# Fitting a minibinder to a DUF3788 protein

The surface covered by this minibinder lies on a DUF3788 domain-containing protein from Bacillota. It spans several strands, the loops beside them and parts of nearby helices. Much of it is rich in lysine and arginine, while one side presents cysteine, methionine and tryptophan.

Target sequence: MKWHQLYDAGREPDMKQIGEYVGSGLWEELCVHLEEEYKTSPKVEYSGCSMQPGWNVKYKKGGRALCTLYPAEGYFTCMVSIGNREAAEAELLLTACTPYVKDLYERTGGYNGSRWLMIDVTEPEILDDTINLIGTRAPKKSAAK

The binder was a chain of 72 residues in three helices, the first two of which made most of the contacts.

Starting design: GREQMEIMAEAQFMYEDRIEELGYTSNPDLDDEGDRLYSEVMDATEATVLARGITDMAEGERVIEANLDRIL

Computed backbone of the complex, before any changes:
Amino acid sequence: MKWHQLYDAGREPDMKQIGEYVGSGLWEELCVHLEEEYKTSPKVEYSGCSMQPGWNVKYKKGGRALCTLYPAEGYFTCMVSIGNREAAEAELLLTACTPYVKDLYERTGGYNGSRWLMIDVTEPEILDDTINLIGTRAPKKSAAK
Amino acid sequence: GREQMEIMAEAQFMYEDRIEELGYTSNPDLDDEGDRLYSEVMDATEATVLARGITDMAEGERVIEANLDRIL
């Protein structure tokens, strides 16, 4: 059953229900990483402006979007926005990324020089690339404390 | 569709440019307010884009700018 058929706009899932649908340990690893590393919490939101209809999970820090997660069966898609501020750091990180992520970056056309990467997170090495690219979104200075 | 997703992606970038200019991005005391303002701008923009069926980027940018000016 497709995600939006199981949880339509009137049936908001919680994070446990989302994780059960995804059925991948990589989802849990990413969510734990984001929450521990950036001291932030997920927002479960429904978007009508998405190519993947249904509830998605957004992570933000300091007013900056870190990523948006789109549930699927057995994997998930992580959208990471690479704008002009992130591009130089992202391109350096790409030199060590998987061929999949490198190819995705090259194929993803930008608007005004910006990109939004729809990364299908299916393997641990892709998750590692995803985590590193999300890091370009975070504020450069550590939070005090 | 894709056009509306692109408008919302542009909204995110335009918002982030604005908060950088205002000094939010390097001051952790502003993190919670920054997260709230982000949500307010994105929710307002998405609501308008969907309600009016906006698919043109120039029209989308006008909506984004109006929301940034009103909210920030």

All structures and effects on binding described here came from computational prediction, not from laboratory measurement. Each step tested a mutation in the binder against the baseline, meaning the best design so far, which at first was the starting design.

## Step 1: E16->Y

With E16->Y in helix 1, the design was expected to be a far weaker binder, and the baseline stood. The glutamate had rested against target R64, hydrogen-bonded to the backbone of A65 and formed a salt bridge with R137. The variant could not be placed reliably on the target, so its contacts were unknown. A bulky, neutral ring was presumably a poor substitute for a carboxylate among arginines.

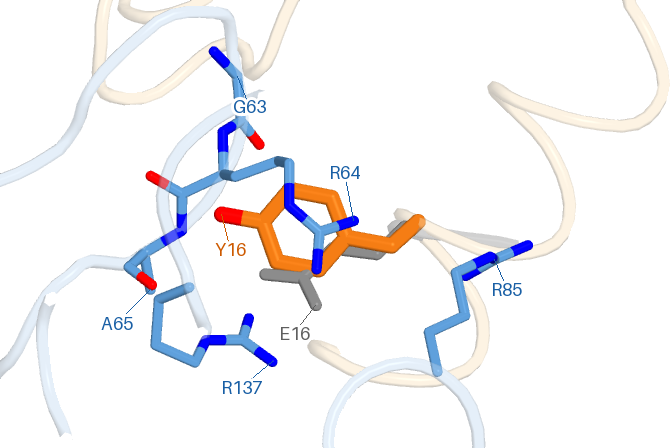
E16->Y laid onto the baseline pose, with the old side chain in gray, the new one in orange and target residues, including R64, A65 and R137, in blue. Here and below, any dashes link polar atoms that lie close in one sampled model; the text goes by what most predictions agree on, which may be fewer bonds.

## Step 2: E61->V

The mutation E61->V in helix 3 left predicted binding about the same and was not kept. The glutamate had only grazed target N112, whereas valine packed against target Y111. Elsewhere, gains and losses may have balanced: binder Q12 gained a hydrogen bond to target K58, for example, while binder M5 lost contact with target W116.

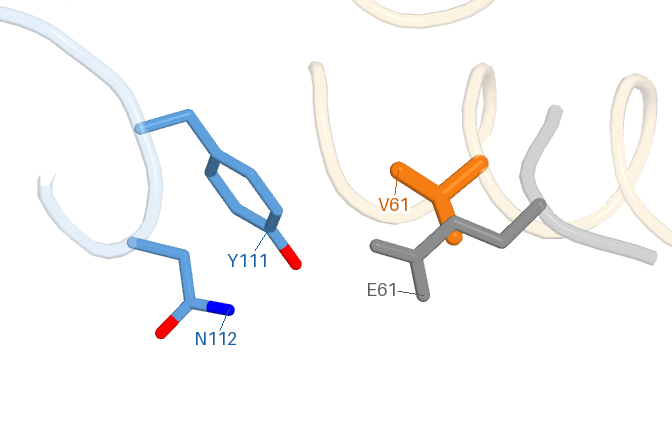
E61->V beside target Y111 and N112.

## Step 3: E46->I

In helix 2, E46->I was expected to give a much weaker binder and was set aside. Binder E46 had lain against target S47 and C49, hydrogen-bonding to S47 and the backbone of G48. Isoleucine's side chain cannot form such bonds, which may be why no dependable pose emerged.

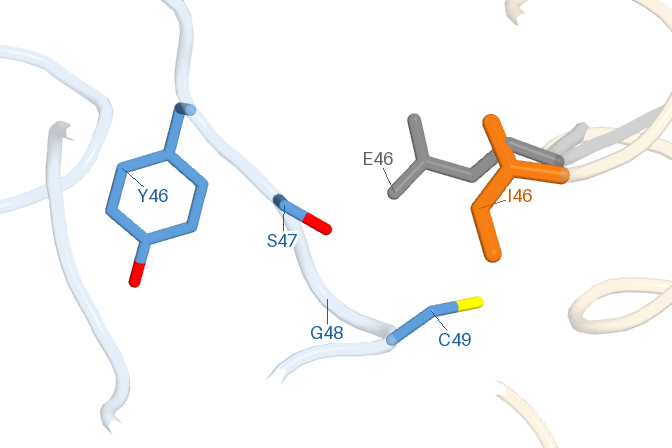
E46->I laid onto the baseline pose, near target S47, G48 and C49.

## Step 4: D35->Q

The variant carrying D35->Q, also in helix 2, was expected to be a weaker binder, so aspartate stayed. It had touched target K60 and hydrogen-bonded to the backbone of G62 and G63. The position of the glutamine variant was too uncertain to interpret, but a longer, neutral side chain might have matched that glycine turn less well.

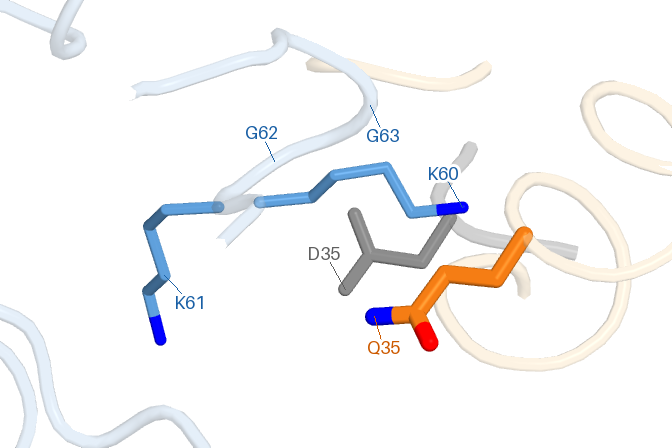
D35->Q with target K60, K61, G62 and G63.

## Step 5: M5->F

With M5->F in helix 1, the design was expected to be a stronger binder, and it became the baseline. Methionine had contacted target S50, M51 and W116, and phenylalanine retained M51 and W116. Farther away, binder E61 came to rest on target Y111. A rigid aromatic ring plausibly suited the nonpolar patch better than a flexible chain, although the contacts alone did not establish this.

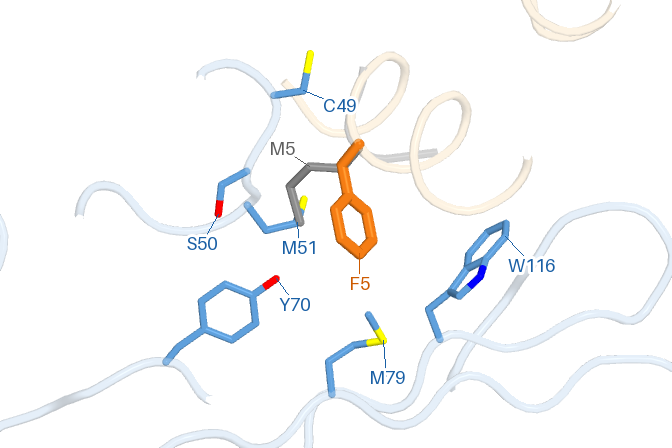
M5->F among target residues including S50, M51 and W116.

## Step 6: E46->G

A weaker binder was expected from E46->G in helix 2, and the mutation was dropped. Glycine made no lasting contact with the target loop from S47 to C49, where glutamate had been hydrogen-bonded. Binder Q4 and M8 also lost target C49, and binder F5 lost target W116. This suggested that the glutamate helped hold the loop against helix 1 as well.

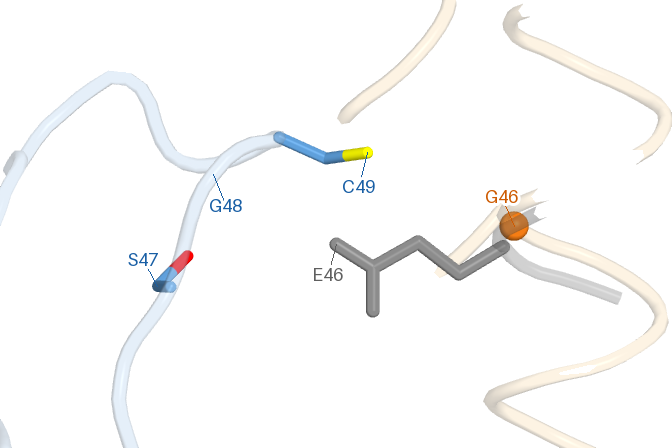
E46->G beside target S47, G48 and C49.

## Step 7: E16->Q

The helix 1 mutation E16->Q was expected to make a far weaker binder and was not carried forward. No reliable pose was obtained. Glutamine is close to glutamate in size and can still hydrogen-bond, but it cannot form the salt bridge to target R137. Together with the tyrosine result, this pointed to negative charge as the likely requirement here.

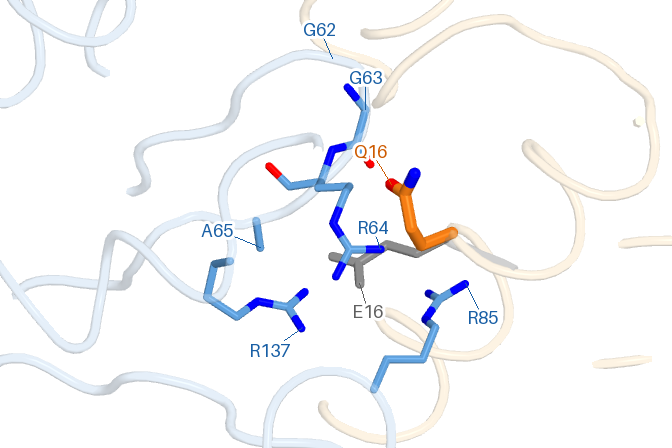
E16->Q laid onto the baseline pose, near target R64, A65 and R137.

## Step 8: L50->G

After L50->G in helix 2, the design was expected to be a weaker binder, so leucine remained. It had covered target G48 and C49, while glycine kept no steady hold on the target. Binder Q4 and M8 again lost target C49, and binder Y38 lost target K60. Both the missing nonpolar cover and glycine's tendency to loosen helices could have contributed.

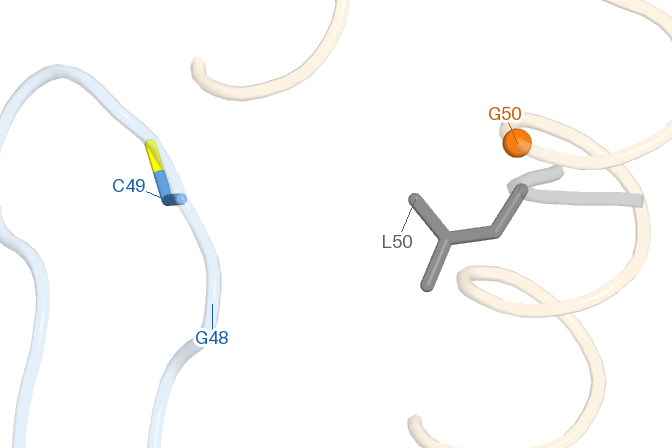
L50->G next to target G48 and C49.

## Step 9: Y38->R

Y38->R in helix 2 was expected to give a comparable binder, leaving the baseline unchanged. Tyrosine had lain against target K58 and K60. Arginine still packed against K60 but brought a like charge close to it, and binder Q12 lost its hydrogen bond to target S81. The contacts did not explain why these apparent costs mattered so little.

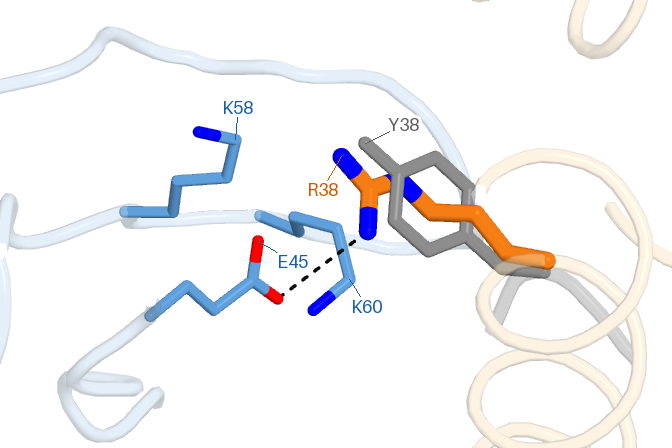
Y38->R with target E45, K58 and K60.

## Step 10: T25->S

In the loop after helix 1, T25->S made little difference to expected binding and was not adopted. Threonine only brushed target G62 in this baseline, and serine was just as loosely engaged with target G62 and P139. Removing a methyl group at such a marginal contact probably changed little.

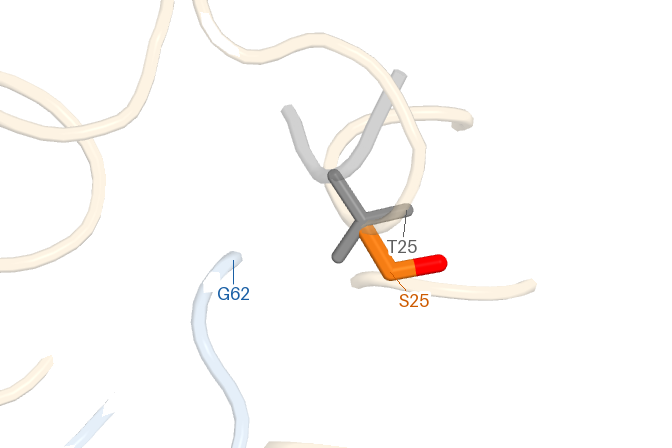
T25->S near target G62.

## Step 11: E46->L

The helix 2 variant E46->L was expected to be a weaker binder and was discarded. Leucine skimmed target G48 and C49 without the glutamate's hydrogen bonds. Binder Q4 and M8 lost target C49, and binder L50 lost target G48. Since isoleucine, glycine and leucine had all fallen short, the loop seemed to need a hydrogen-bonding partner, which bulk could not replace.

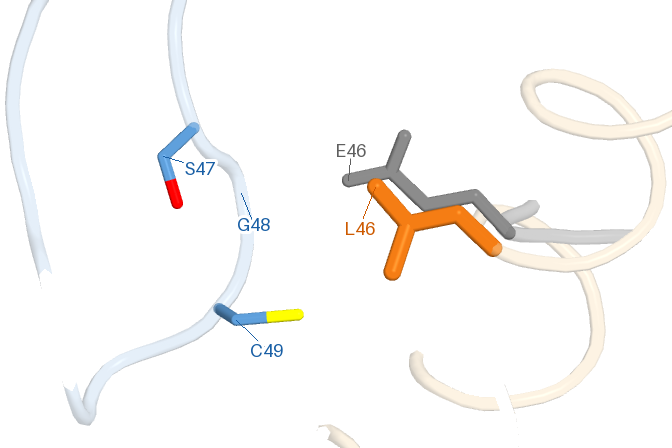
E46->L alongside target S47, G48 and C49.

## Step 12: S39->D

In helix 2, S39->D was expected to give a much stronger binder, and it joined F5 in the baseline. Serine had hydrogen-bonded to target K43. Aspartate formed salt bridges with target K43 and K60, while binder D35, a turn away, settled against target K61 and G62. Attraction to the lysines apparently outweighed repulsion from nearby target E45.

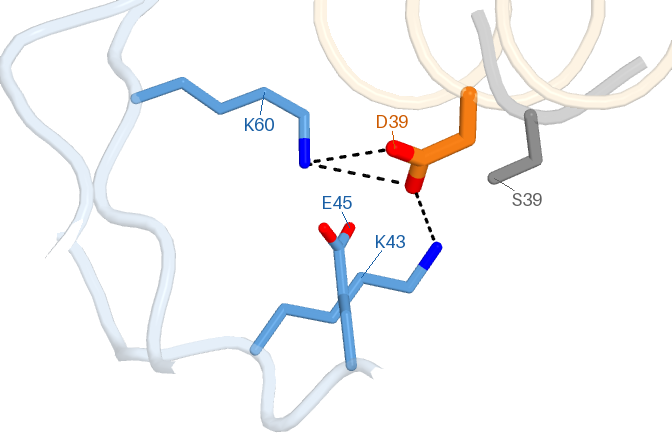
S39->D with target K43, E45 and K60.

## Step 13: D35->Y

A far weaker binder was expected from D35->Y in helix 2, so the baseline held. Tyrosine hydrogen-bonded to target T40 and the backbone of K60, but gave up the aspartate's bonds to the backbone of G62 and G63. Binder Y38 also lost target A65, though binder E20 gained a salt bridge to target R85. As with glutamine, the likely problem was losing a short carboxylate that fitted the turn.

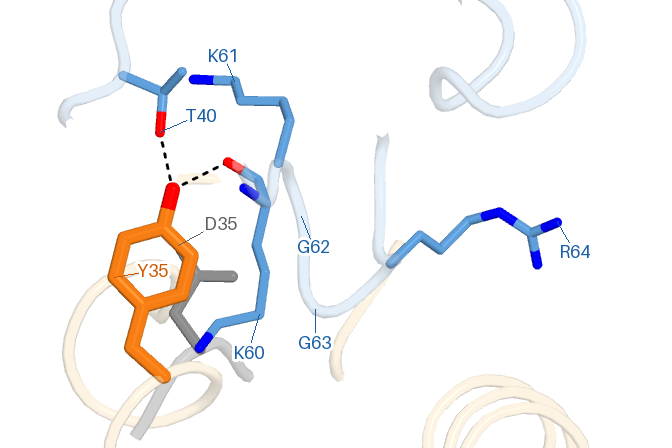
D35->Y near target T40, K60, G62 and G63.

## Step 14: D31->W

The design with D31->W, early in helix 2, was expected to be a stronger binder and became the baseline. Aspartate had formed a salt bridge with target K61 and touched G62. Tryptophan lay across both and reached target P139. Binder S26 also gained a backbone hydrogen bond with target S142, and binder P28 met target K141. This wider contact with the target's tail probably more than repaid the lost salt bridge.

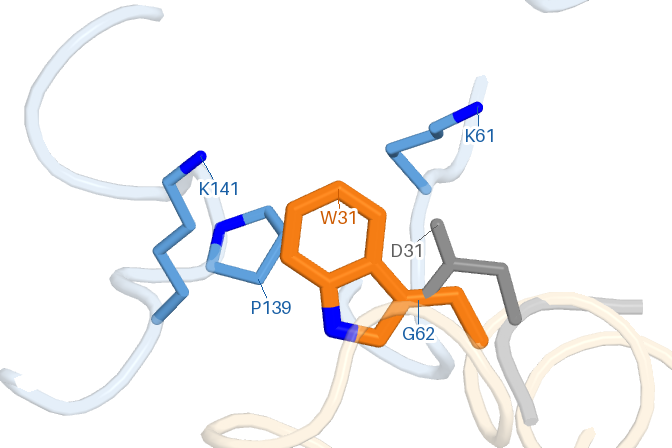
D31->W with target K61, G62, P139 and K141.

## Step 15: Q12->Y

Q12->Y in helix 1 was expected to yield a weaker binder and was not retained. Glutamine had touched target A65 and hydrogen-bonded to S81. Tyrosine bonded instead to target R137 and the backbone of A65, both partners of binder E16. In turn, E16 lost its bond to A65 and its packing against target R64, and sat near the like charge of target E86. The ring appeared to gain its contacts at a neighbor's expense.

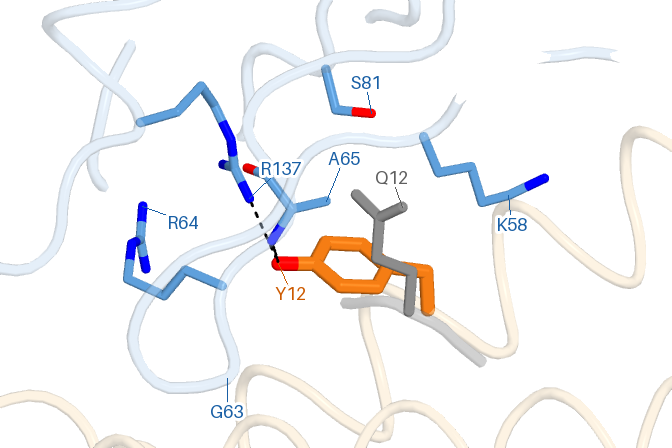
Q12->Y among target R64, A65, S81 and R137.

## Step 16: D39->W

With D39->W in helix 2, the design was expected to be a much weaker binder, and aspartate was kept. Tryptophan spread over target K43, E45, K58 and K60, but the salt bridges to K43 and K60 were gone, as was the bond between binder S26 and target S142. On this charged patch, broader packing seemed unable to replace a complementary charge.

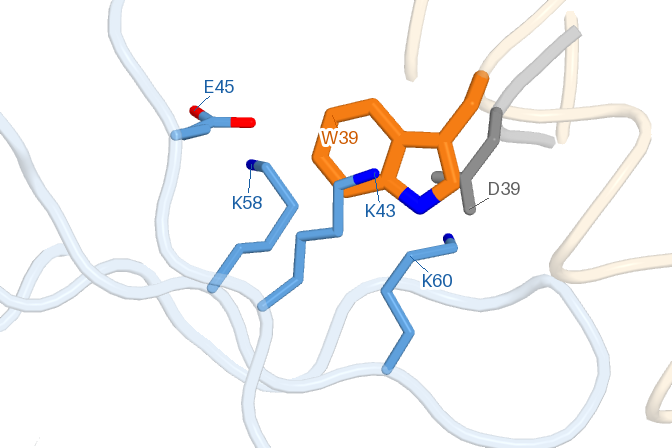
D39->W beside target K43, E45, K58 and K60.

## Step 17: F5->I

The helix 1 mutation F5->I was expected to produce a weaker binder, so phenylalanine stayed. Isoleucine touched target C49, S50 and M51 but missed W116, which both methionine and phenylalanine had reached. Binder Q4 also lost target C49, and binder S26 lost target S142. The shorter, branched side chain may have been unable to span the patch.

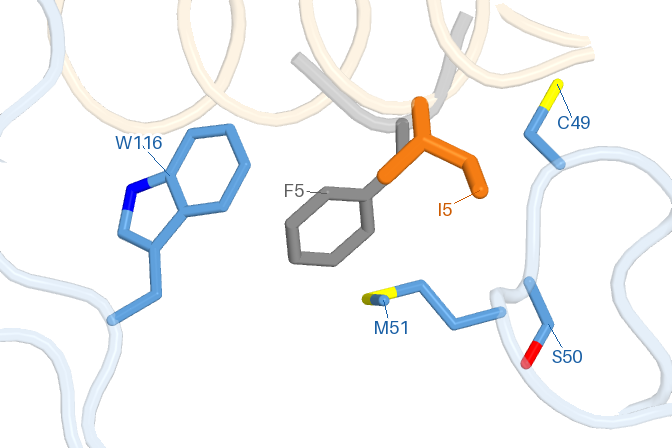
F5->I with target C49, S50, M51 and W116.

## Step 18: S26->D

S26->D, in the loop after helix 1, was expected to leave the binder about as strong as before and was not taken up. Serine had rested on target S142 with a hydrogen bond between their backbones, whereas aspartate only grazed target K141. The S142 contact therefore seemed to contribute little by itself.

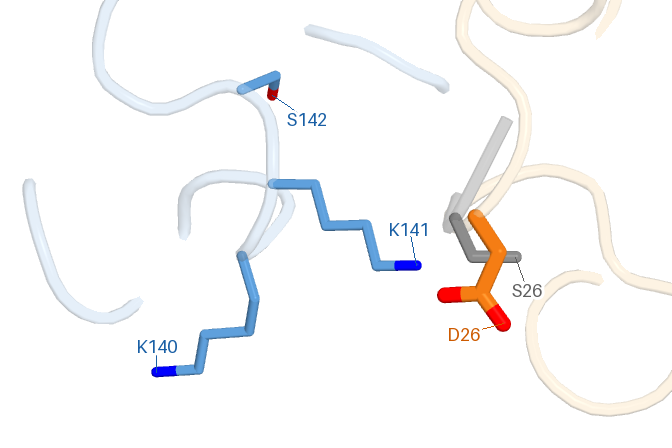
S26->D near target K140, K141 and S142.

## The resulting design

The best design of the series was the baseline set in step 14, carrying M5->F, D31->W and S39->D. It was expected to be a far stronger binder than the starting design, and its interface was predicted with confidence.

Final design: GREQFEIMAEAQFMYEDRIEELGYTSNPDLWDEGDRLYDEVMDATEATVLARGITDMAEGERVIEANLDRIL

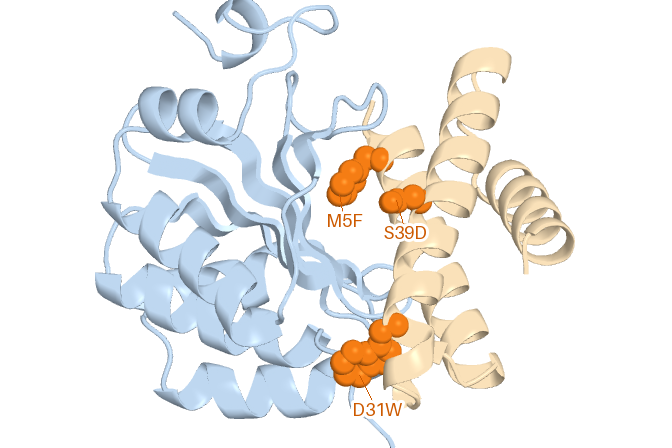
The whole final complex, with the target in pale blue, the binder in pale orange and the side chains that differ from the start as orange spheres.

## What this target wants from a binder

The predictions favored acidic side chains at binder positions 16, 35, 39 and 46. Two of these paired with charges: E16 with target R137, and D39 with target K43 and K60. The other two hydrogen-bonded to loops: D35 to the target backbone at G62 and G63, and E46 to target S47 and G48.

Around these anchors, the predictions favored large nonpolar side chains: phenylalanine at position 5 against target M51 and W116, tryptophan at 31 against target K61, G62 and P139, and leucine at 50 over target G48 and C49. Binder positions 25, 26, 38 and 61 each tolerated the one alternative tried.

The changes to avoid, according to the predictions, were replacing an acidic anchor with a neutral residue, even a similar amide, stripping the side chain from position 50, putting isoleucine at 5, and introducing a ring at 12 that disturbed binder E16. Aromatic bulk was favored where it extended or refined packing while leaving the anchors in place.